A lone tyrosine, flanked by leucines on a strand near the end of the chain, is the landmark of this site. It belongs to a domain of DegP, the periplasmic serine endoprotease of Enterobacterales, and the binder is an antibody Fv. All the structures and binding outcomes here are computed, not measured.

Target: MQAGNHKGVRVDSVKAGSAAASIGLKKGDVILGVNQQPVQNLGELRKIIDSKPPVLALNILRGDSTLYLLMQ

Starting design: VH: QVQLQQSGAELVRPGASVTLSCKASGYTFTDLFMHWVKQTPVHGLEWIGTIEVKDDLTAYNQKFKGKAILTAGKSSSTAYMELRSLTSEDSAVYYCTGEKGSVNYWGQGTLVTVSA VL: DVVMTQTPLSLPVSLGDQASISCRSSQSLQYSEGISLLHWYLQKPGQSPNLLIYKASNRFSGVPDRFSGSGSGTDFTLKISRVEAEDLGVYFCSQHLFQPITFGGGTKLEIK

This is the structural model for those sequences.
Amino acid sequence: MQAGNHKGVRVDSVKAGSAAASIGLKKGDVILGVNQQPVQNLGELRKIIDSKPPVLALNILRGDSTLYLLMQ
Amino acid sequence: QVQLQQSGAELVRPGASVTLSCKASGYTFTDLFMHWVKQTPVHGLEWIGTIEVKDDLTAYNQKFKGKAILTAGKSSSTAYMELRSLTSEDSAVYYCTGEKGSVNYWGQGTLVTVSA
Amino acid sequence: DVVMTQTPLSLPVSLGDQASISCRSSQSLQYSEGISLLHWYLQKPGQSPNLLIYKASNRFSGVPDRFSGSGSGTDFTLKISRVEAEDLGVYFCSQHLFQPITFGGGTKLEIK
Repeated sequence: MQAGNHKGVRVDSVKAGSAAASIGLKKGDVILGVNQQPVQNLGELRKIIDSKPPVLALNILRGDSTLYLLMQ
Repeated sequence: QVQLQQSGAELVRPGASVTLSCKASGYTFTDLFMHWVKQTPVHGLEWIGTIEVKDDLTAYNQKFKGKAILTAGKSSSTAYMELRSLTSEDSAVYYCTGEKGSVNYWGQGTLVTVSA
Repeated sequence: DVVMTQTPLSLPVSLGDQASISCRSSQSLQYSEGISLLHWYLQKPGQSPNLLIYKASNRFSGVPDRFSGSGSGTDFTLKISRVEAEDLGVYFCSQHLFQPITFGGGTKLEIK
């Protein structure tokens, strides 16, 4: 049985010194969208990242609160 | 006891800026997401933005980008909102609300009146 | 933006009546199985809003058990089993899953 249904992509780890760490992304965050596009799974997230947009605007859920993180 | 104490009422002229403050007690301040909310009779409750205090991360309602600037003073346990280029449309009661987990507490509100 | 629609806009009651307030969202607020990021507030006359119910059905500390929240996904209900004078004011729902955070337009609970 799967633990809970979640929208988005849960961050399982963040490598120290990575771009993700530098913008403040943390373990346990759920990525709900990128550049105003909803993201339901890792494949959708990878598709957006692989298009190499000049800015990534991440809409994330941290605990029960939402934030935007900007990565260039 | 968790408390959010907001600064007093403001009477300001169009074109000016004002900074509102929200002092937290009874919390670990850096654990908070501090939201700011505008209330008017016409539009009801509108979320302005949020500051995640620990990392100084901000998110804004697009409607208020450029109007509002959120900051936090960790040593003073105080959140701040600057409202810029004030017009009569900015006259409202402004609340801070501190969220940890799924629960939140509201400040008492600050009335801002923009009058020529 | 997620639109939060409350009905009714005004709810006249007699003290002791049961009251029921509806909140509907334009998108599902379910974050996880069994969890919806929908909250209820009461703003009494002359006061700030105060949290009543969080995550659709959990009473905040100090809220009397005559208040109950139910629903999931897009349809949510706040019930007051026996209205008291201290319950009068404006009730708001809000959603915290999507930015911008949005509120319902309010339901005024008032004496007939």

Binder residues are marked VH or VL, and the others belong to the target. Numbering runs sequentially along each chain, not by an antibody scheme. The starting design has no reliable predicted placement on DegP.

Q: Do L to Q at VH position 57 and L to I at VL position 37 impair binding?

A: Yes, predicted binding is impaired. These substitutions in CDR-H2 and CDR-L1 leave the Fv without a settled pose, so no contacts can explain the drop.

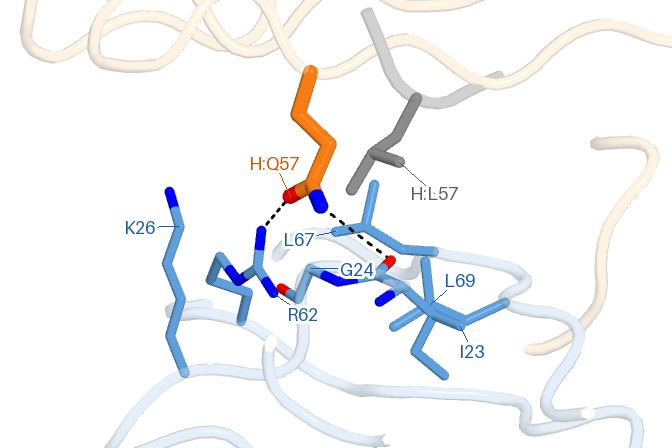
L to Q at VH position 57, with the old side chain gray, the new one orange, and target residues including I23, R62 and L69 blue. Each close-up shows one of several predicted models, with close polar atoms joined by dashes; the text goes by what most predictions agree on, which may be fewer bonds.

Q: Do L to F at VH position 57 and E to D at VL position 33 make the Fv bind better?

A: No, it is predicted to bind worse. With a ring in CDR-H2 and a shorter acid in CDR-L1, placement is still uncertain and the cause unclear. The starting design stays.

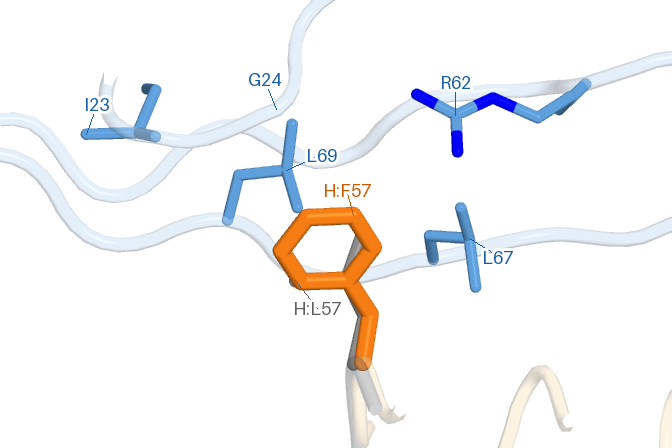
L to F at VH position 57, with target I23, L67 and L69.

Q: Before they go on the order sheet, do A to W at VH position 59 and L to F at VL position 37 hurt binding?

A: No, they are predicted to help, and a defined pose appears. VH W59 in CDR-H2 rests against L67 and the landmark Y68, while VL F37 meets L61 and D64. The larger rings plausibly cover exposed strand surface, though neither can take sole credit. This mutant becomes the best design so far.

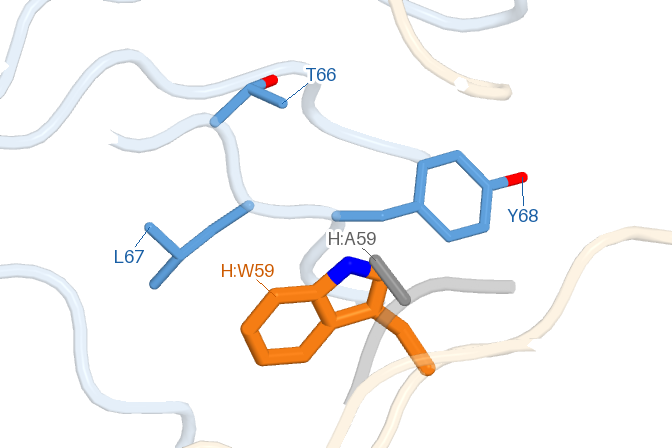
A to W at VH position 59, with target T66, L67 and Y68.

Q: Do S to Y at VL position 28 and F to L at VL position 37 impair binding?

A: No, modelled binding is about the same. VL S28 only grazes K7, whereas VL Y28 reaches A3 and G4, and CDR-L1 trades backbone bonding with K7 for bonding with H6. Meanwhile, VL L37 loosens the packing on L61 and D64. Gains and losses may cancel, and neither substitution is kept.

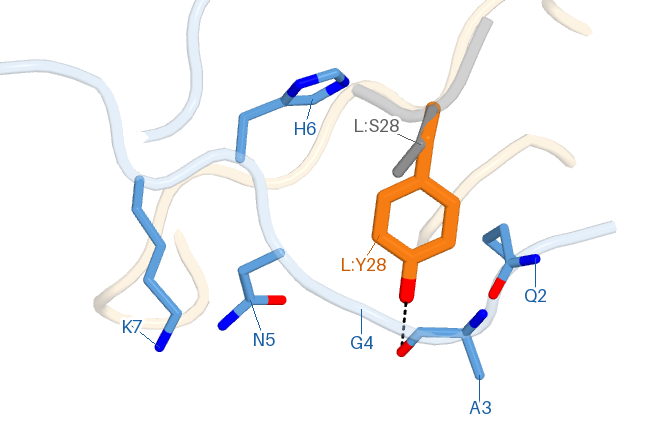
S to Y at VL position 28, with target A3, G4, H6 and K7.

Q: Quick question: do Q to D at VL position 30 and F to S at VL position 98 improve binding?

A: No, predicted binding falls and the pose becomes uncertain. Beforehand, VL Q30 merely brushes K7, and VL F98 in CDR-L3 brushes K7 and N59. Such faint contacts do not explain the loss.

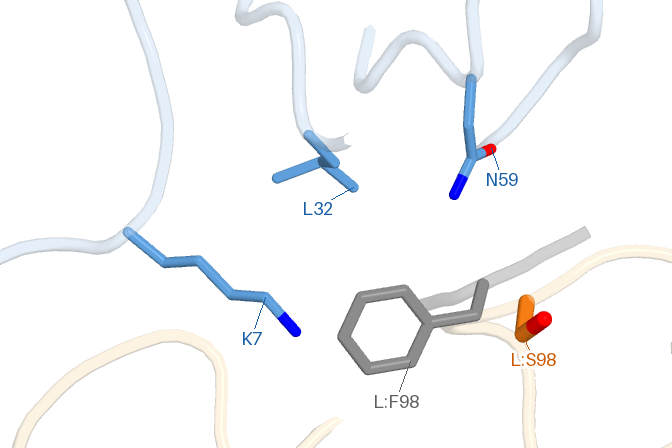
F to S at VL position 98, with target K7, L32 and N59.

Q: Before ordering, would S to P at VH position 102 and H to R at VL position 96 hurt binding?

A: No, the prediction improves. In CDR-H3, VH P102 gives up serine's hydrogen bond to D64 but stays against it, and VH E99 gains packing on S65. VL R96, like the histidine, hardly reaches T66. Proline may steady the loop, but the contacts leave the cause open. Both substitutions carry forward.

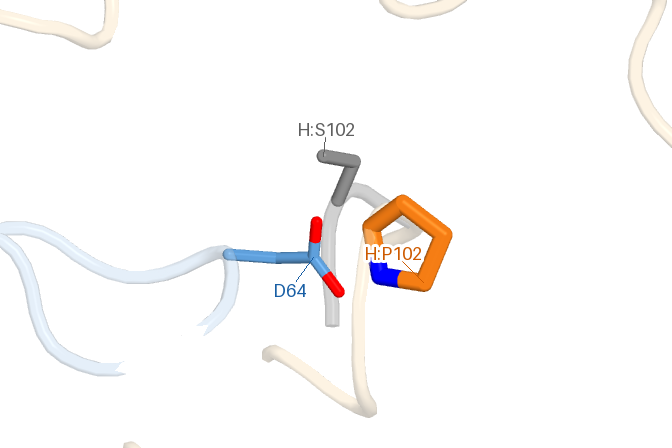
S to P at VH position 102, with target D64.

Q: Do E to P at VH position 52 and E to V at VH position 99 impair binding?

A: Yes, predicted binding is severely impaired, and no dependable pose remains. In the best design so far, VH E52 forms a salt bridge with R62 and VH E99 hydrogen-bonds to S65. Neither nonpolar replacement can do that job, which probably contributes.

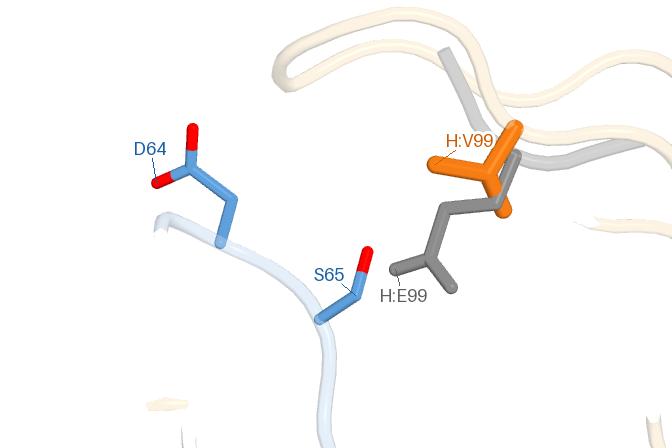
E to V at VH position 99, laid onto the earlier design's pose, with target D64 and S65.

Q: Do W to A at VH position 59 and N to D at VH position 104 strengthen binding?

A: No, computed binding weakens. VH A59 keeps tryptophan's contact with Y68 but loses L67, and VL L97 loses its backbone hydrogen bond to N59. VH position 104 makes no lasting contact either way, so the missing ring is the likelier, though unproven, cause.

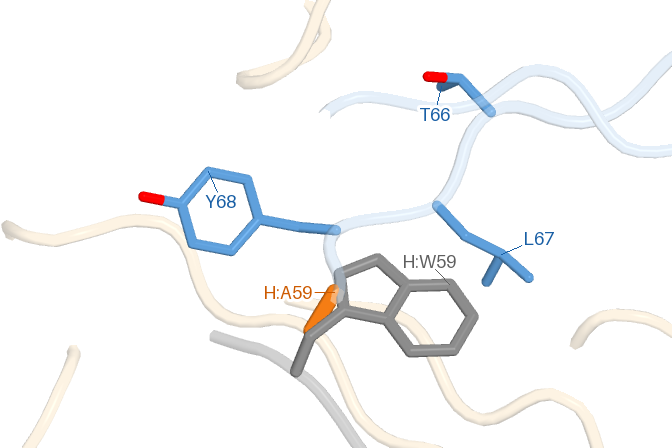
W to A at VH position 59, with target T66, L67 and Y68.

Q: Before they go on order, do Y to F at VL position 31 and F to W at VL position 98 hurt binding?

A: No, they help in the model. VL F31 loses tyrosine's hydrogen bond to H6, keeps the backbone bond to K7, and adds V30 to its packing against H6, K7, L32 and L61. VL W98 lies against K7, L32 and P38, where phenylalanine made only glancing contacts. This largely greasy patch seems to suit the less polar ring and its broader neighbour. Both join the best design so far.

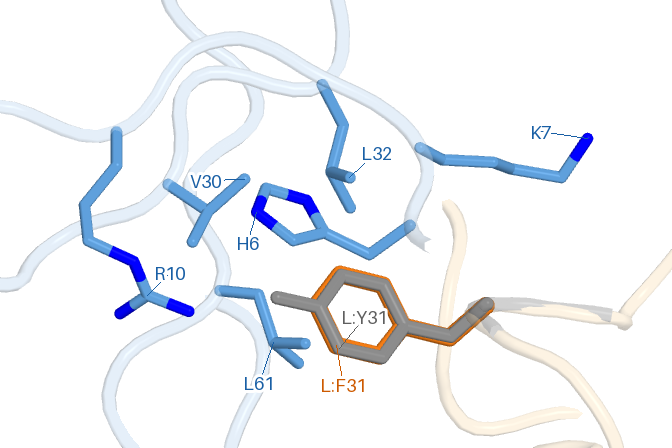
Y to F at VL position 31, with target H6, K7, V30, L32 and L61.

Q: Do W to T at VH position 59 and Q to S at VL position 30 impair binding?

A: Yes, binding is predicted to weaken. VH T59 still meets Y68 and hydrogen-bonds to its backbone, while VL S30 turns a faint K7 contact into a backbone hydrogen bond. As with alanine, however, the L67 contact disappears, suggesting that new polar bonds do not replace tryptophan's coverage.

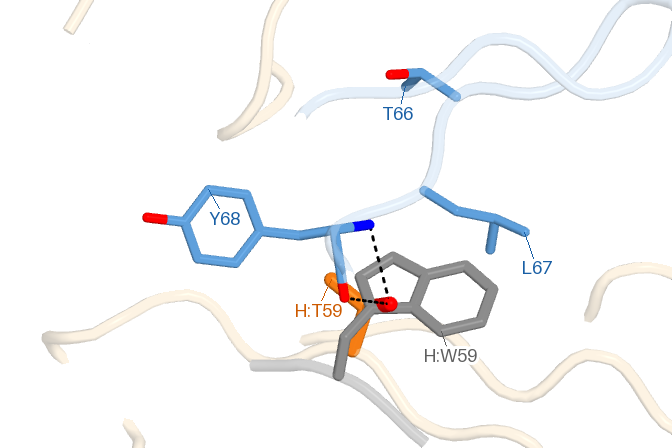
W to T at VH position 59, with target T66, L67 and Y68.

Q: Quick question: do R to W at VL position 96 and W to F at VL position 98 improve binding?

A: No, predicted binding is far worse, with no trustworthy pose. Shrinking VL W98 may cost packing on K7, L32 and P38. VL R96 only skims T66, but tryptophan there could disturb CDR-L3.

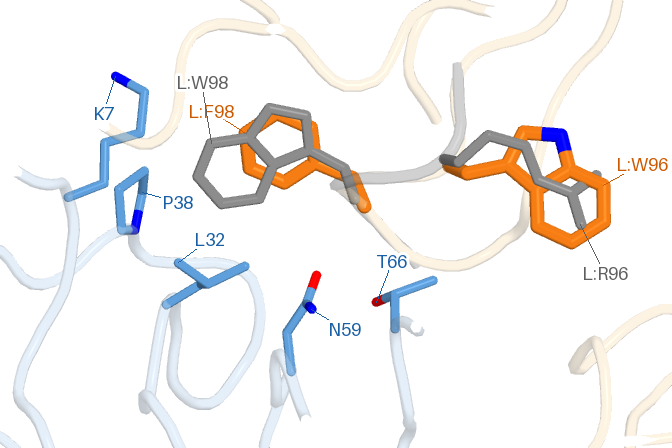
W to F at VL position 98 and R to W at VL position 96, laid onto the earlier design's pose, with target K7, L32, P38 and T66.

Q: Before ordering, would F to I at VH position 33 and Q to N at VL position 99 hurt binding?

A: Yes, modelled binding suffers badly. VH F33 in CDR-H1 sits against S65 and L67, which isoleucine scarcely reaches. VL Q99 spans N59, T66, L67 and Y68, with hydrogen bonds to N59 and T66, while the shorter asparagine retains only Y68 packing. The salt bridge to R62 also goes. Reach appears to matter along these strands.

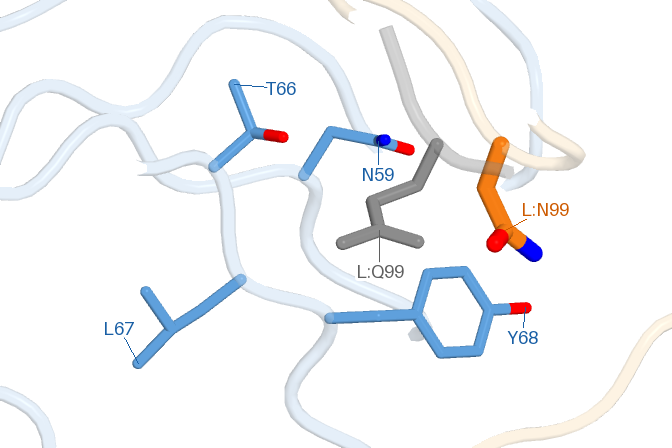
Q to N at VL position 99, with target N59, T66, L67 and Y68.

Q: Do F to V at VH position 33 and L to G at VH position 57 impair binding?

A: Yes, the predicted loss is large, and placement becomes unreliable. Both substitutions remove hydrophobic bulk, probably undermining the packing of VH F33 on S65 and L67 and of VH L57 on L69.

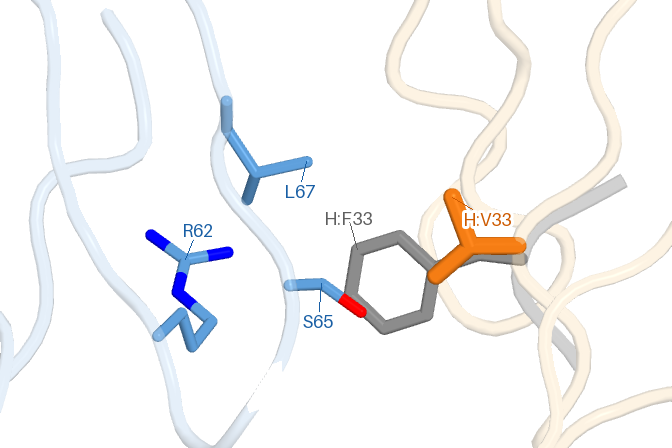
F to V at VH position 33, with target R62, S65 and L67.

Q: Do F to Y at VL position 31 and W to T at VL position 98 make the Fv bind better?

A: No, it is expected to bind far worse and has no clear pose. Tyrosine at VL position 31 supports a pose in earlier designs, which points to VL T98. Threonine is probably too small to cover K7, L32 and P38 as tryptophan does.

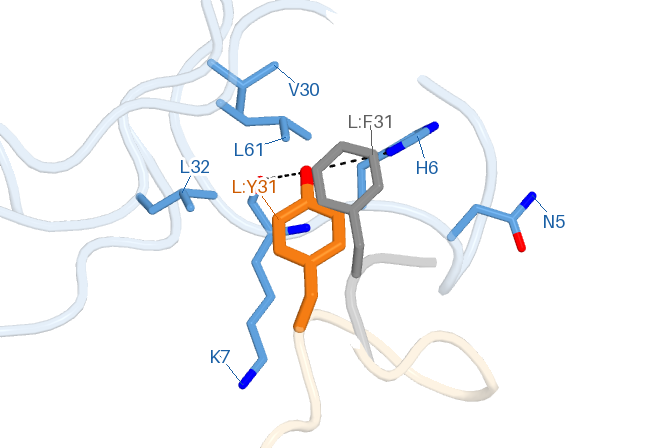
F to Y at VL position 31, with target H6, K7, V30 and L61.

Q: Before they go on the order sheet, do L to F at VH position 57 and S to R at VL position 28 hurt binding?

A: Yes, predicted binding suffers greatly. VH F57 loses leucine's hold on L69 and just grazes I23. VL R28 meets A3 where serine brushed K7, and CDR-L1 backbone bonding moves from K7 to N5 and H6. A similar shift is tolerated in the VL Y28 mutant, so it may not explain the drop alone.

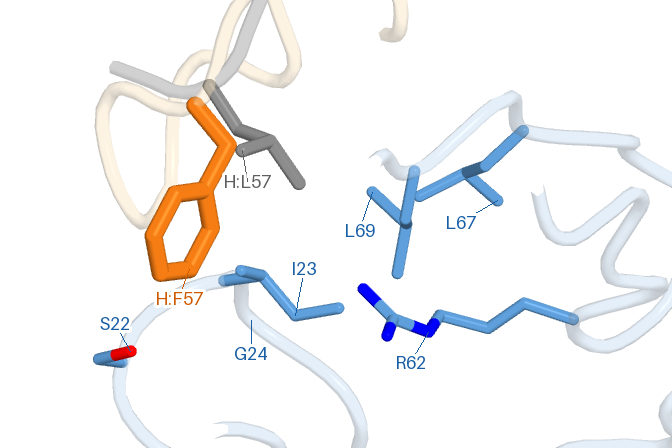
L to F at VH position 57, with target I23, R62, L67 and L69.

Q: Do F to W at VL position 31 and W to Y at VL position 98 impair binding?

A: Yes, computed binding drops sharply. VL W31 adds a hydrogen bond to the K7 backbone but loses V30 and L32. VL Y98 loses P38 and only skims K7, L32 and N59. Ring shape seems to matter here, beyond simply being aromatic.

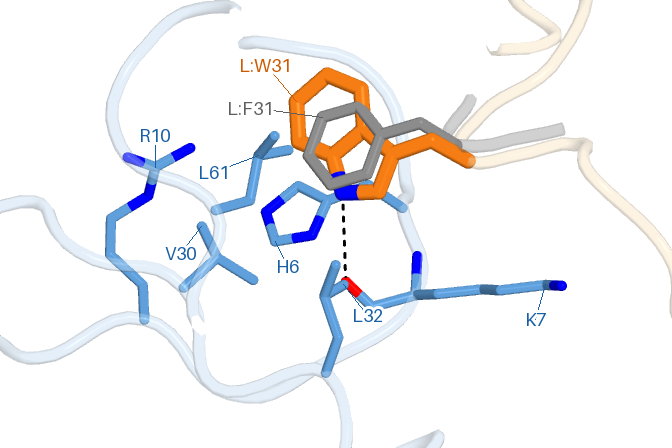
F to W at VL position 31, with target K7, V30, L32 and L61.

Q: Quick question: do S to Y at VL position 32 and W to F at VL position 98 improve binding?

A: No, predicted binding is much worse. VL Y32 packs against K7 where serine met H6, and VL F98 leaves K7, L32 and P38 for H6. VL F31 also loses its backbone bond to K7. New CDR-L1 hydrogen bonds to G4, N5 and H6 apparently cannot compensate.

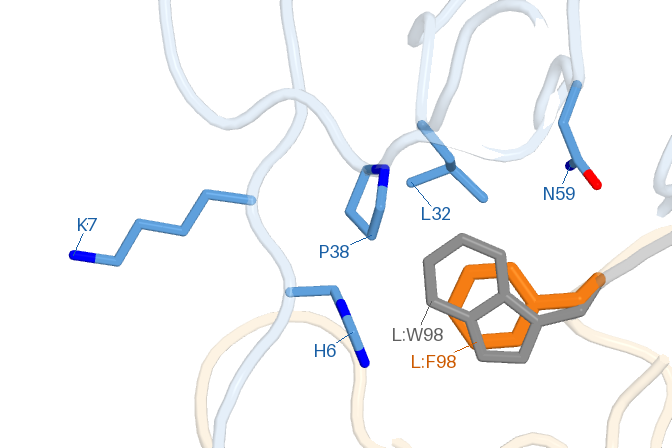
W to F at VL position 98, with target H6, K7, L32 and P38.

Q: Before ordering, would F to H at VL position 37 and Q to L at VL position 99 hurt binding?

A: Yes, modelled binding falls steeply. VL H37 lets go of L61 and D64. VL L99 still lies along T66, L67 and Y68 but loses glutamine's hydrogen bonds to N59 and T66. Contacts with R62, L69 and the K7 backbone also go, suggesting a wider disturbance.

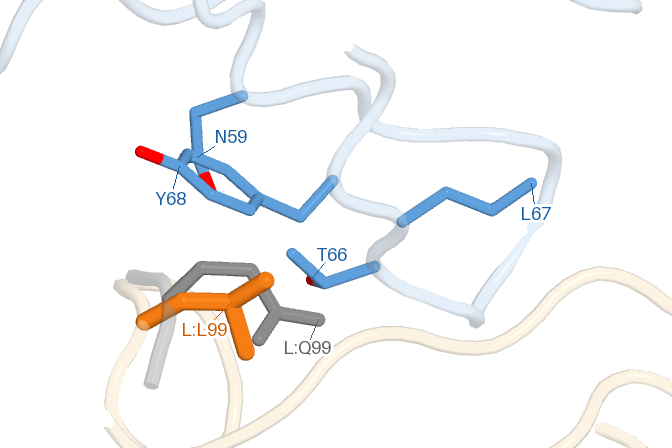
Q to L at VL position 99, with target N59, T66, L67 and Y68.

The best design overall is the ninth mutant, predicted to bind far better than the start. It carries VH W59 and P102 together with VL F31, F37, R96 and W98.

Final design: VH: QVQLQQSGAELVRPGASVTLSCKASGYTFTDLFMHWVKQTPVHGLEWIGTIEVKDDLTWYNQKFKGKAILTAGKSSSTAYMELRSLTSEDSAVYYCTGEKGPVNYWGQGTLVTVSA VL: DVVMTQTPLSLPVSLGDQASISCRSSQSLQFSEGISFLHWYLQKPGQSPNLLIYKASNRFSGVPDRFSGSGSGTDFTLKISRVEAEDLGVYFCSQRLWQPITFGGGTKLEIK

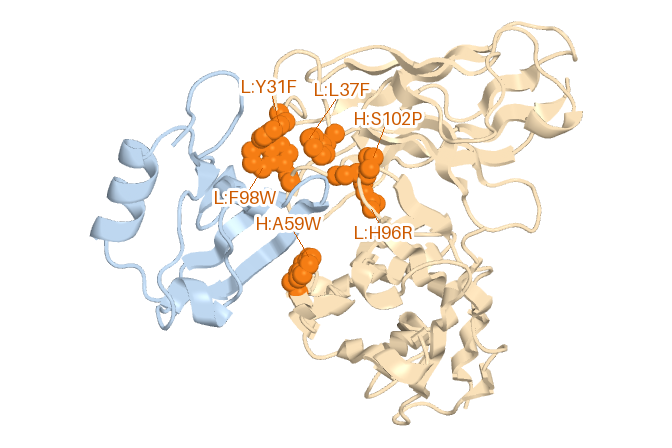
The whole final complex, with the target pale blue, the binder pale orange, and side chains that differ from the start as orange spheres.

The predictions favor well-fitted rings over two hydrophobic areas of DegP. On one, phenylalanine at VL position 31 covers V30, L32 and L61, beside tryptophan at VL position 98 on K7, L32 and P38. On the other, tryptophan at VH position 59 spans L67 and Y68, supported by VH F33 on S65 and L67 and by the aliphatic VH L57 on L69. VL F37 adds packing on L61 and D64, though leucine is tolerated there alongside VL Y28.

Around this packing, the models favor complementary polar groups: VH E52 opposite R62, VH D55 opposite K26, VL K55 opposite D64, and VH E99 at S65. VL L97 and the long amide of VL Q99 hold CDR-L3 against N59 and T66. VH P102 and VL R96 are favored as a pair, for less obvious reasons.

Because the substitutions come in pairs, most single-position lessons are inferences. With that caution, the predictions argue against shrinking VH F33, VH W59 or VL W98, replacing VH L57 or VL Q99, removing the acids at VH positions 52 and 99 together, and trading broad hydrophobic contact for extra hydrogen bonds.